# Reading the interface between a minibinder and TonB

The starting design is a 65-residue minibinder set against the energy transducer TonB from Rheinheimera sp. All structures and binding outcomes here are computed predictions, not laboratory measurements.

Target sequence: MKKSCLLLVSAIISSSACSNLNQSSEIEYLDLVGDKEAVESYWVVDRVVVPGYPATAGKNGISGCVEFTLIIDANGKPQNMAVIKSFPGSTFNKKAYEALRKFRWAPGASNTQKQPVLTTIQLDFTTQKSVNHAEAYSACKI

Starting binder: QEFLAIKSPAYTLTKENGKKTLSIVFRYRQDGEPKILRIKVHIEDPNRISFTYTVTDEEEEEEEE

Predicted complex (target, then binder):
């Protein structure tokens, strides 16, 4: 059952209340997908965490990659990480995600506003004596 | 200029073909045999970082480099 207060709020103050509800914690960002030079102008990687290598892939000489979209937020931290490409299958996804979430970026010299950006990053996994080199090269250019 | 931090080992930042490379070495034993894990981190461009993992026996530690 609808409350009379709800209608009253809608008629008078609900735009203010709706404005507050519409101001979710979304990150405003500049879309720099496909523009690596612009990414470097805004954010420069400052901490890289080395991923673990999946045990079976290491034992079997399997190389591959995972590519993410992400937002670099105003604190240089990764947000909204999503896999957009991976090879072979999901073999490296978990290890890549666990490392990438710990990456940090520092603002570029001209990024005094600490502008959040949307970008991509590909993490490549190469082992000694890769048995799938041709396939990994085709899929990941490694 | 750029400092790449990981939890444990000391690391060296160099440039190879104009690209930054971090080399990390772990020494460990597997079934009593001394082993060296070398991890090279290549910052290829702002959208790509490559990790190369190499294991050698300790008496062969200079083979890869």
């Amino acid at each position: 059952m609808k409350k009379s207060c709800l209608l009253l709020v809608s008629a008078i103050i609900s735009s203010s209340a709706c404005s507050n509800l519409n101001q979710s914690s979304e990150i405003e960002y500049l879309d720099l997908v496909g523009d690596k030079e612009a990414v470097e102008s805004y954010w420069v990687v400052d901490r890289v965490v080395v991923p673990g290598y999946p045990a079976t892939a290491g034992k079997n000489g399997i190389s591959g990659c995972v590519e993410f979209t992400l937002i670099i937020d105003a604190n240089g931290k990764p947000q909204n990480m999503a896999v957009i490409k991976s090879f072979p299958g999901s073999t490296f996804n978990k290890k890549a995600y666990e490392a990438l979430r710990k990456f940090r970026w520092a603002p570029g010299a001209s990024n005094t506003q600490k502008q959040p950006v949307l970008t991509t990053i590909q993490l490549d996994f190469t082992t000694q004596k890769s048995v799938n080199h041709a396939e990994a090269y085709s899929a990941c250019k490694i | 200029q750029e400092f790449l931090a990981i939890k444990s080992p000391a690391y060296t930042l160099t440039k190879e073909n104009g690209k930054k490379t971090l080399s990390i070495v772990f020494r460990y034993r597997q079934d009593g045999e001394p082993k060296i894990l070398r991890i090279k981190v290549h910052i290829e461009d702002p959208n790509r970082i490559s990790f190369t993992y190499t294991v050698t026996d300790e008496e062969e530690e200079e083979e890869e480099e």

The binder's fourth strand pairs backbone to backbone with the target strand around Q122 to T126. From it, binder I49, F51 and Y53 reach hydrophobic target residues, while R48 and S50 meet target D124. Nearby, binder D45 and P46 rest against the target helix carrying K36.

Substitutions always refer to the binder, and each trial is compared with the baseline, the best design so far.

## 1. K15V

Binder K15, in the first strand, has no steady target contact. Does K15V leave predicted affinity intact?

No, predicted affinity actually increases, and this becomes the baseline. V15 packs against target D46 and V48 and forms a backbone hydrogen bond with D46. Binder Y11 and L13 also pair with the backbone of target V50 and V48, and T12 meets target R47. Valine favors strands, so it plausibly helps this whole edge pair with TonB.

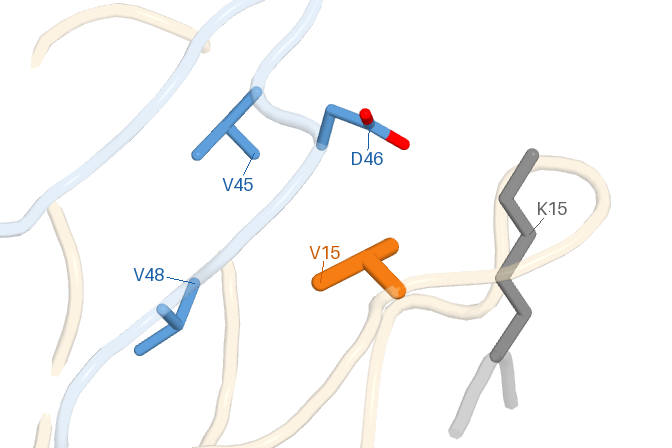
K15V near target V45, D46 and V48, with the old binder laid onto the new pose; the old side chain is gray, the new one orange and the target's residues blue. Each close-up shows one of several predicted models, with close polar atoms joined by dashes; the text counts only contacts that most of the models share.

## 2. Y11H, I24V, R48M

Binder Y11 and I24, on neighboring strands, pack against target V50. Binder R48 makes a salt bridge with target D124 and hydrogen bonds to the backbone of C140 and K141. Would Y11H, I24V and R48M make the binder better?

Probably not; it looks unchanged, so the baseline stays. H11 keeps its backbone bond, but V24 and M48 only graze the target. The salt bridge and packing that are lost appear dispensable.

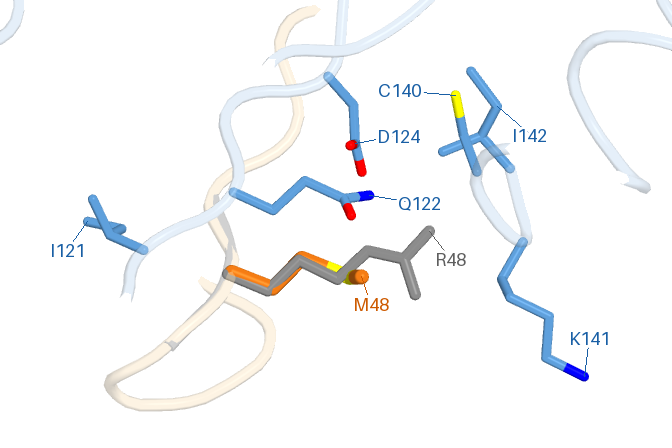
R48M near target Q122, D124, C140 and K141.

## 3. I43L

Binder I43, in the third strand, rests on target V45. What is the expected affinity change for I43L?

None to speak of, and the baseline stands. Leucine covers V45 too, suggesting that this hydrophobic spot accepts either branching pattern.

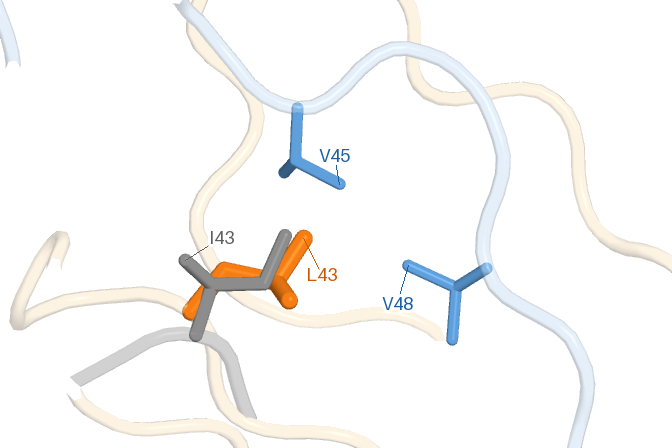
I43L beside target V45 and V48.

## 4. L4K, A5P, F51M

In the binder's helix, L4 brushes target G58, and A5 brushes A55 and K59. Binder F51 nestles among target V48, V50, P51 and L123. How does a variant with L4K, A5P and F51M compare with the baseline?

It probably underperforms, and is set aside. K4 and P5 make no steady contact. M51 keeps its backbone bonds and touches target P51, L123 and F125, but leaves V48 and V50. The backbone bonds of binder Y11 and L13 also disappear. The missing ring may loosen both strands, or proline may disturb the helix; the trial cannot separate these.

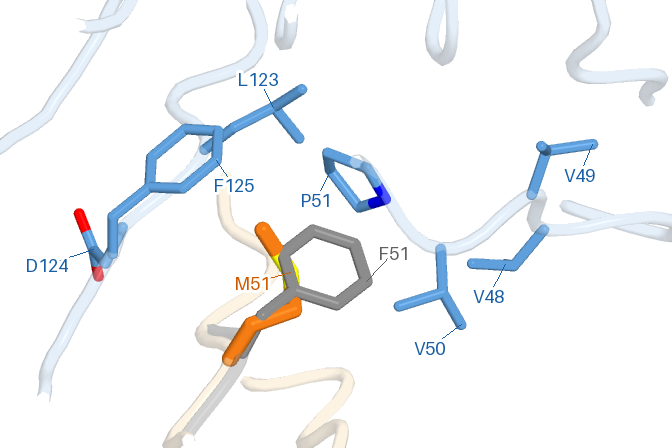
F51M among target V48, V50, P51, L123 and F125.

## 5. P46A

Binder P46 sits in a loop against target K36, V39 and E40. Is P46A likely to strengthen binding?

No, it is probably neutral, and is not kept. Alanine touches the same residues and adds a backbone hydrogen bond to E40. The proline ring seems unnecessary here.

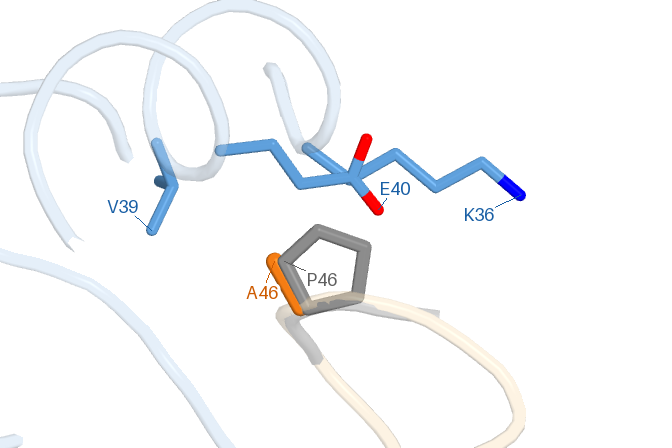
P46A against target K36, V39 and E40.

## 6. T12Q, R48W, I49S

Binder T12 lies against target R47, R48 pairs with target D124, and I49 packs against target F103 and I121. Are T12Q, R48W and I49S together positive, negative or null for predicted affinity?

Strongly negative, most likely, so the baseline remains. The model cannot place this variant reliably, leaving its contacts unknown. Small, polar serine is a poor match for F103 and I121, which makes I49S a suspect, but the bulky tryptophan or the change at 12 could also be responsible.

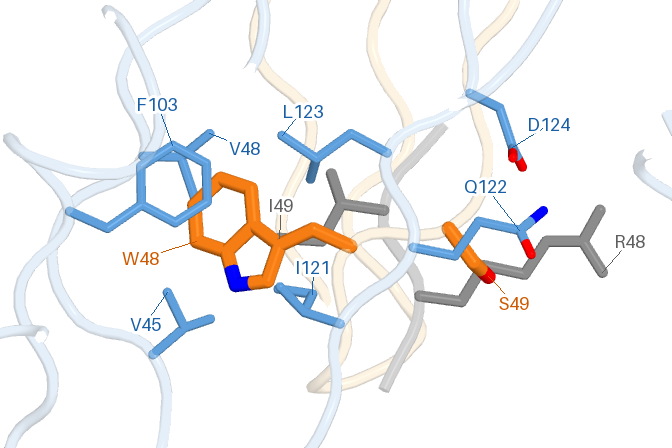
I49S and R48W near target F103, I121 and D124, with the variant laid onto the earlier design's pose.

## 7. N47Q

Binder N47, in a loop, touches target K36 and hydrogen bonds to T119 and the backbone of T120 and Q122. Does N47Q leave predicted affinity intact?

Yes, it looks intact, and the baseline stays. Glutamine retains the bonds to T119 and Q122 and packs against T120 instead of bonding to it. There appears to be room for either amide.

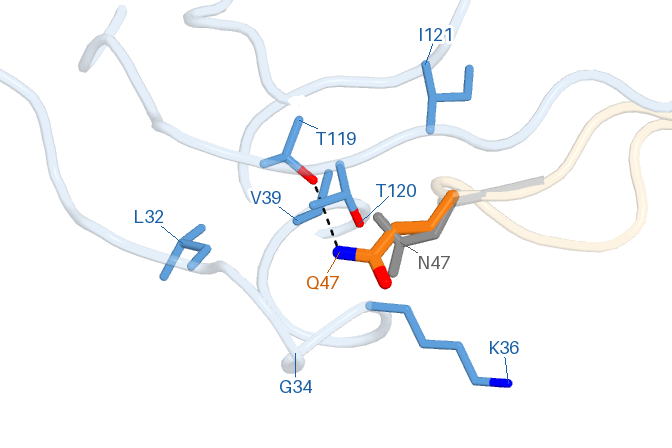
N47Q near target K36, T119 and T120.

## 8. T12V, F51H, Y53I

Binder T12 contacts target R47, and F51 occupies the hydrophobic patch around target V50 and L123. Binder Y53 packs against the target's own Y53 and hydrogen bonds to the backbone of target P51. Would T12V, F51H and Y53I make the binder better?

Probably not; it looks far worse and is dropped. No trustworthy bound structure emerges. Histidine is more polar than phenylalanine, and isoleucine lacks tyrosine's ring and hydroxyl, so either could undermine the fourth strand's fit. Yet T12 also changes, as in trial 6, and cannot be cleared.

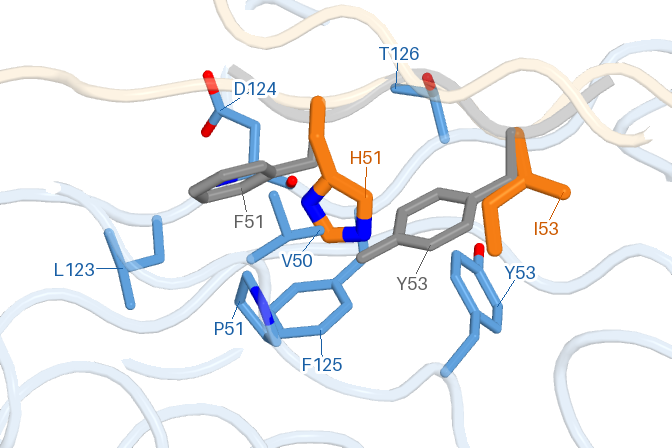
F51H and Y53I near target V50, P51, Y53 and L123.

## 9. K7M, Y11A

Binder K7, in the helix, has no lasting target contact, while Y11 both packs against target V50 and bonds to its backbone. What is the expected affinity change with K7M and Y11A?

Essentially none, and neither is kept from this trial. M7 skims target Y53, and A11 preserves the backbone bond. Together with Y11H, this suggests that position 11 contributes mainly through its backbone.

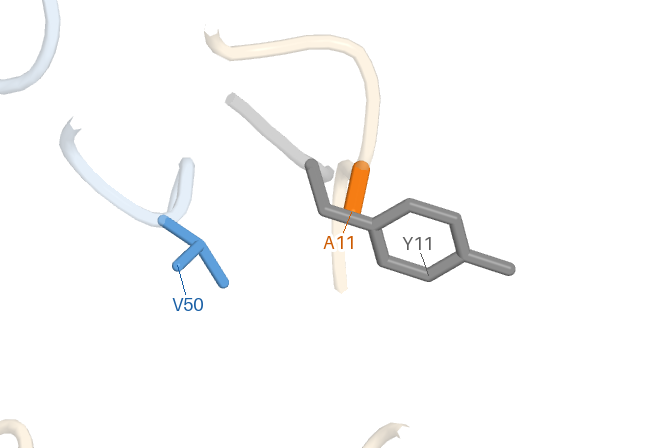
Y11A beside target V50.

## 10. A5Q

Binder A5 makes glancing contact with target A55 and K59 from the helix. How does A5Q measure up against the baseline?

It probably matches the baseline, which stays. Glutamine finds no steady partner, and the light contact it gives up seems to matter little.

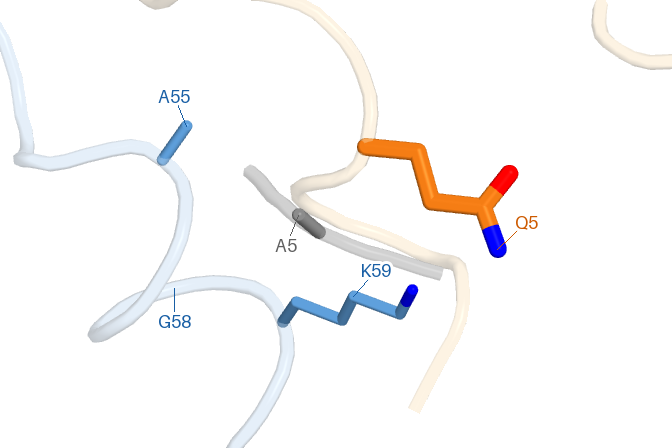
A5Q near target A55, G58 and K59.

## 11. F26E

Binder F26, in the second strand, makes no regular contact with TonB. Is F26E likely to strengthen binding?

No, it is probably neutral, and the baseline holds. Glutamate also stays clear of the target, which may explain why such a drastic chemical change goes unnoticed.

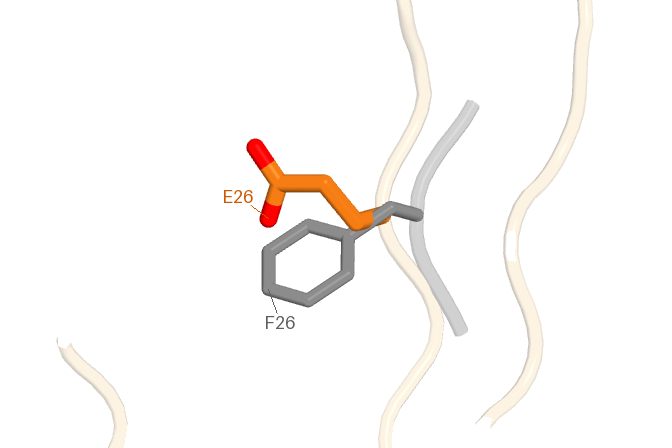
F26E, with no target residue close enough to be drawn.

## 12. K7M, A10Q, E16K

Binder K7 and loop residue E16 have no steady target partners, and A10, in the loop after the helix, only brushes target V50. Do K7M, A10Q and E16K rate as positive, negative or null for predicted affinity?

Positive, most likely, and all three enter the baseline. M7 packs against target Y53 and bonds to its backbone. Q10 lies on target V49 and hydrogen bonds to K102 and the backbone of E98, which alanine's side chain cannot do. K16 makes no steady contact. Since K7M brought no gain alongside Y11A, Q10 may be important, but no variant isolates it.

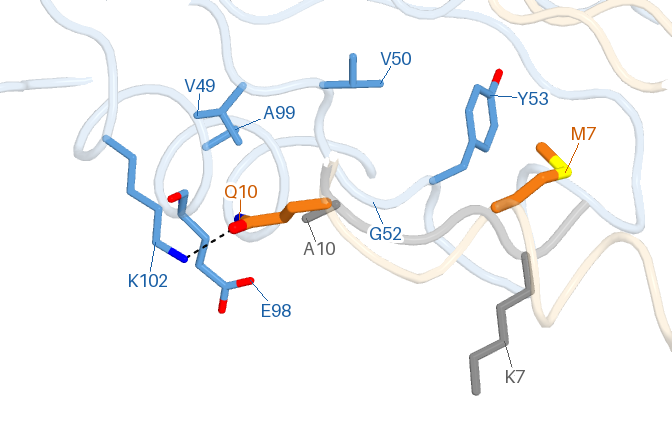
A10Q and K7M near target V49, Y53, E98 and K102.

## 13. P9R, N17P

Binder P9 lightly touches target V50, P51 and G52, while N17, in another loop, has no steady contact. Do P9R and N17P leave predicted affinity intact?

No, it actually rises, and both join the baseline. R9 grazes the same residues and P17 stays off the target, so the contacts do not explain the gain. A change in the loops' preferred shapes is one possibility.

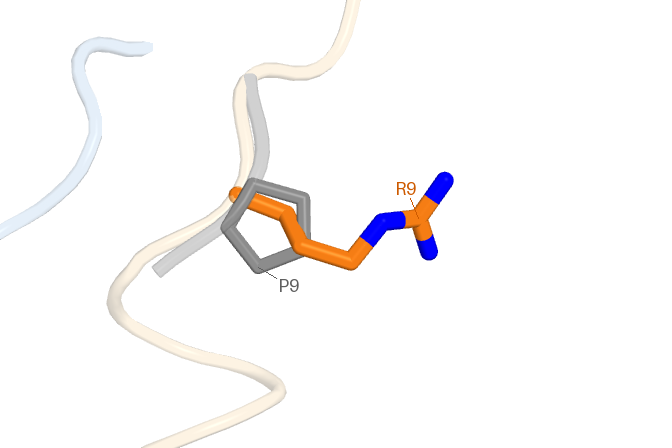
P9R, with no target residue close enough to be drawn.

## 14. K19Q

Binder K19 sits in a loop without a steady target partner. Would K19Q make the binder better?

Probably not; it looks unchanged and is left behind. Glutamine finds no partner either, so the charge here seems unimportant.

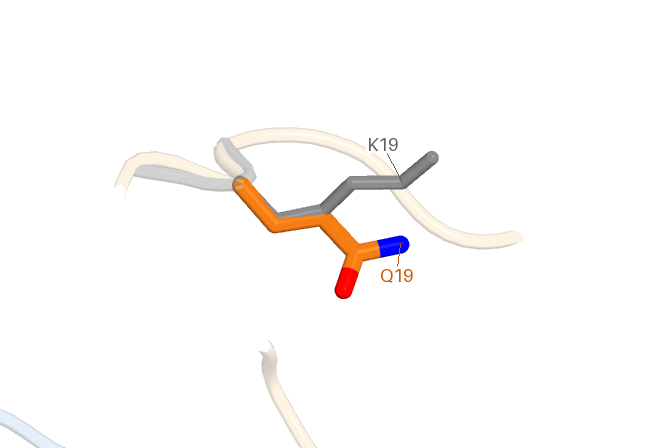
K19Q, with no target residue close enough to be drawn.

## 15. L13D, V15L

In the binder's first strand, L13 packs against target V50, and V15 against target D46 and V48. What is the expected affinity change for L13D with V15L?

A decrease, so the baseline stays. Both keep their backbone bonds, but D13 no longer packs on V50, and L15 packs only on V48. Binder S50 also loses its hydrogen bond to target D124. A charge beside a hydrophobic patch is a plausible cost, and both new residues favor strands less than those they replace.

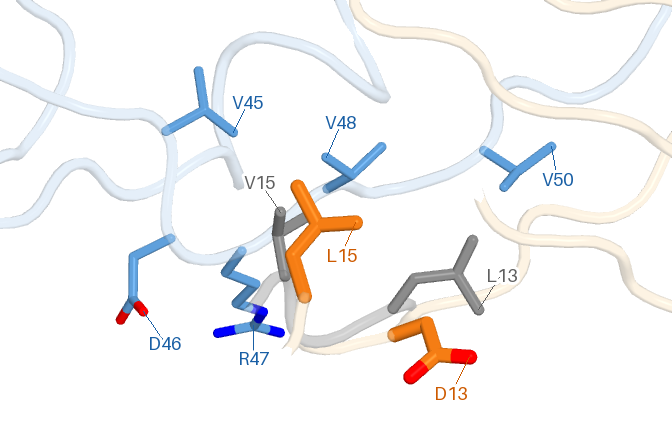
V15L and L13D along target D46, V48 and V50.

## 16. S8D, I36V, D45S

Binder S8, in the helix, brushes target G52, Y53 and K95. In the third strand, I36 has no steady contact, while D45 forms a salt bridge with target K36. How does a variant with S8D, I36V and D45S compare with the baseline?

It probably underperforms and is not adopted. D8 gains a salt bridge with target K95, and V36 remains off the target. S45 lets go of target K36, as does binder P46, and the bond from binder S50 to target D124 disappears. The new ion pair may not make up for these losses, though no substitution is tested alone.

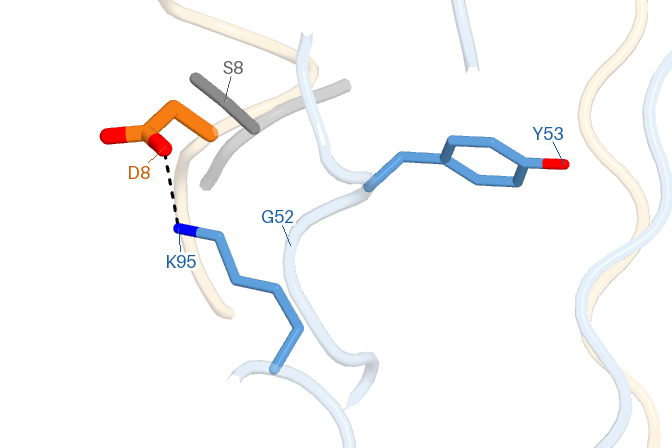
S8D near target G52, Y53 and K95.

## What does TonB want from a binder?

The best design comes from trial 13. It carries K7M, P9R, A10Q, K15V, E16K and N17P, and is predicted to bind far better than the start, with a confidently modelled interface.

Final binder: QEFLAIMSRQYTLTVKPGKKTLSIVFRYRQDGEPKILRIKVHIEDPNRISFTYTVTDEEEEEEEE

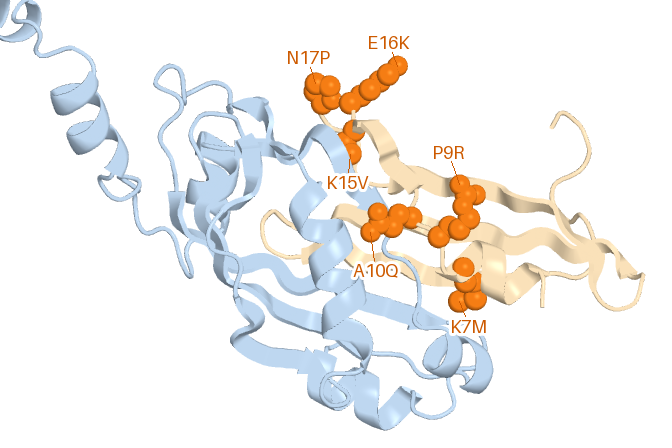
The whole final complex, with the target pale blue, the binder pale orange and the side chains that differ from the start as orange spheres.

The predictions favor pairing with two target strands: the binder's first strand along target D46 to V50, and its fourth along Q122 to T126. Valine at binder position 15 has the clearest support. Grouped substitutions suggest keeping hydrophobic L13 and I49, aromatic F51 and Y53, T12 against target R47, and acidic D45 opposite target K36. The best design also sets hydrophobic M7 against target Y53 and extends Q10's amide toward target E98 and K102.

Binder positions 11, 43, 46 and 47 tolerate the replacements tried, and even R48's salt bridge seems optional. The predictions argue against putting polar or charged side chains on the hydrophobic surface around target V48, V50, F103, I121 and L123, and against counting on a new salt bridge to offset contacts lost elsewhere.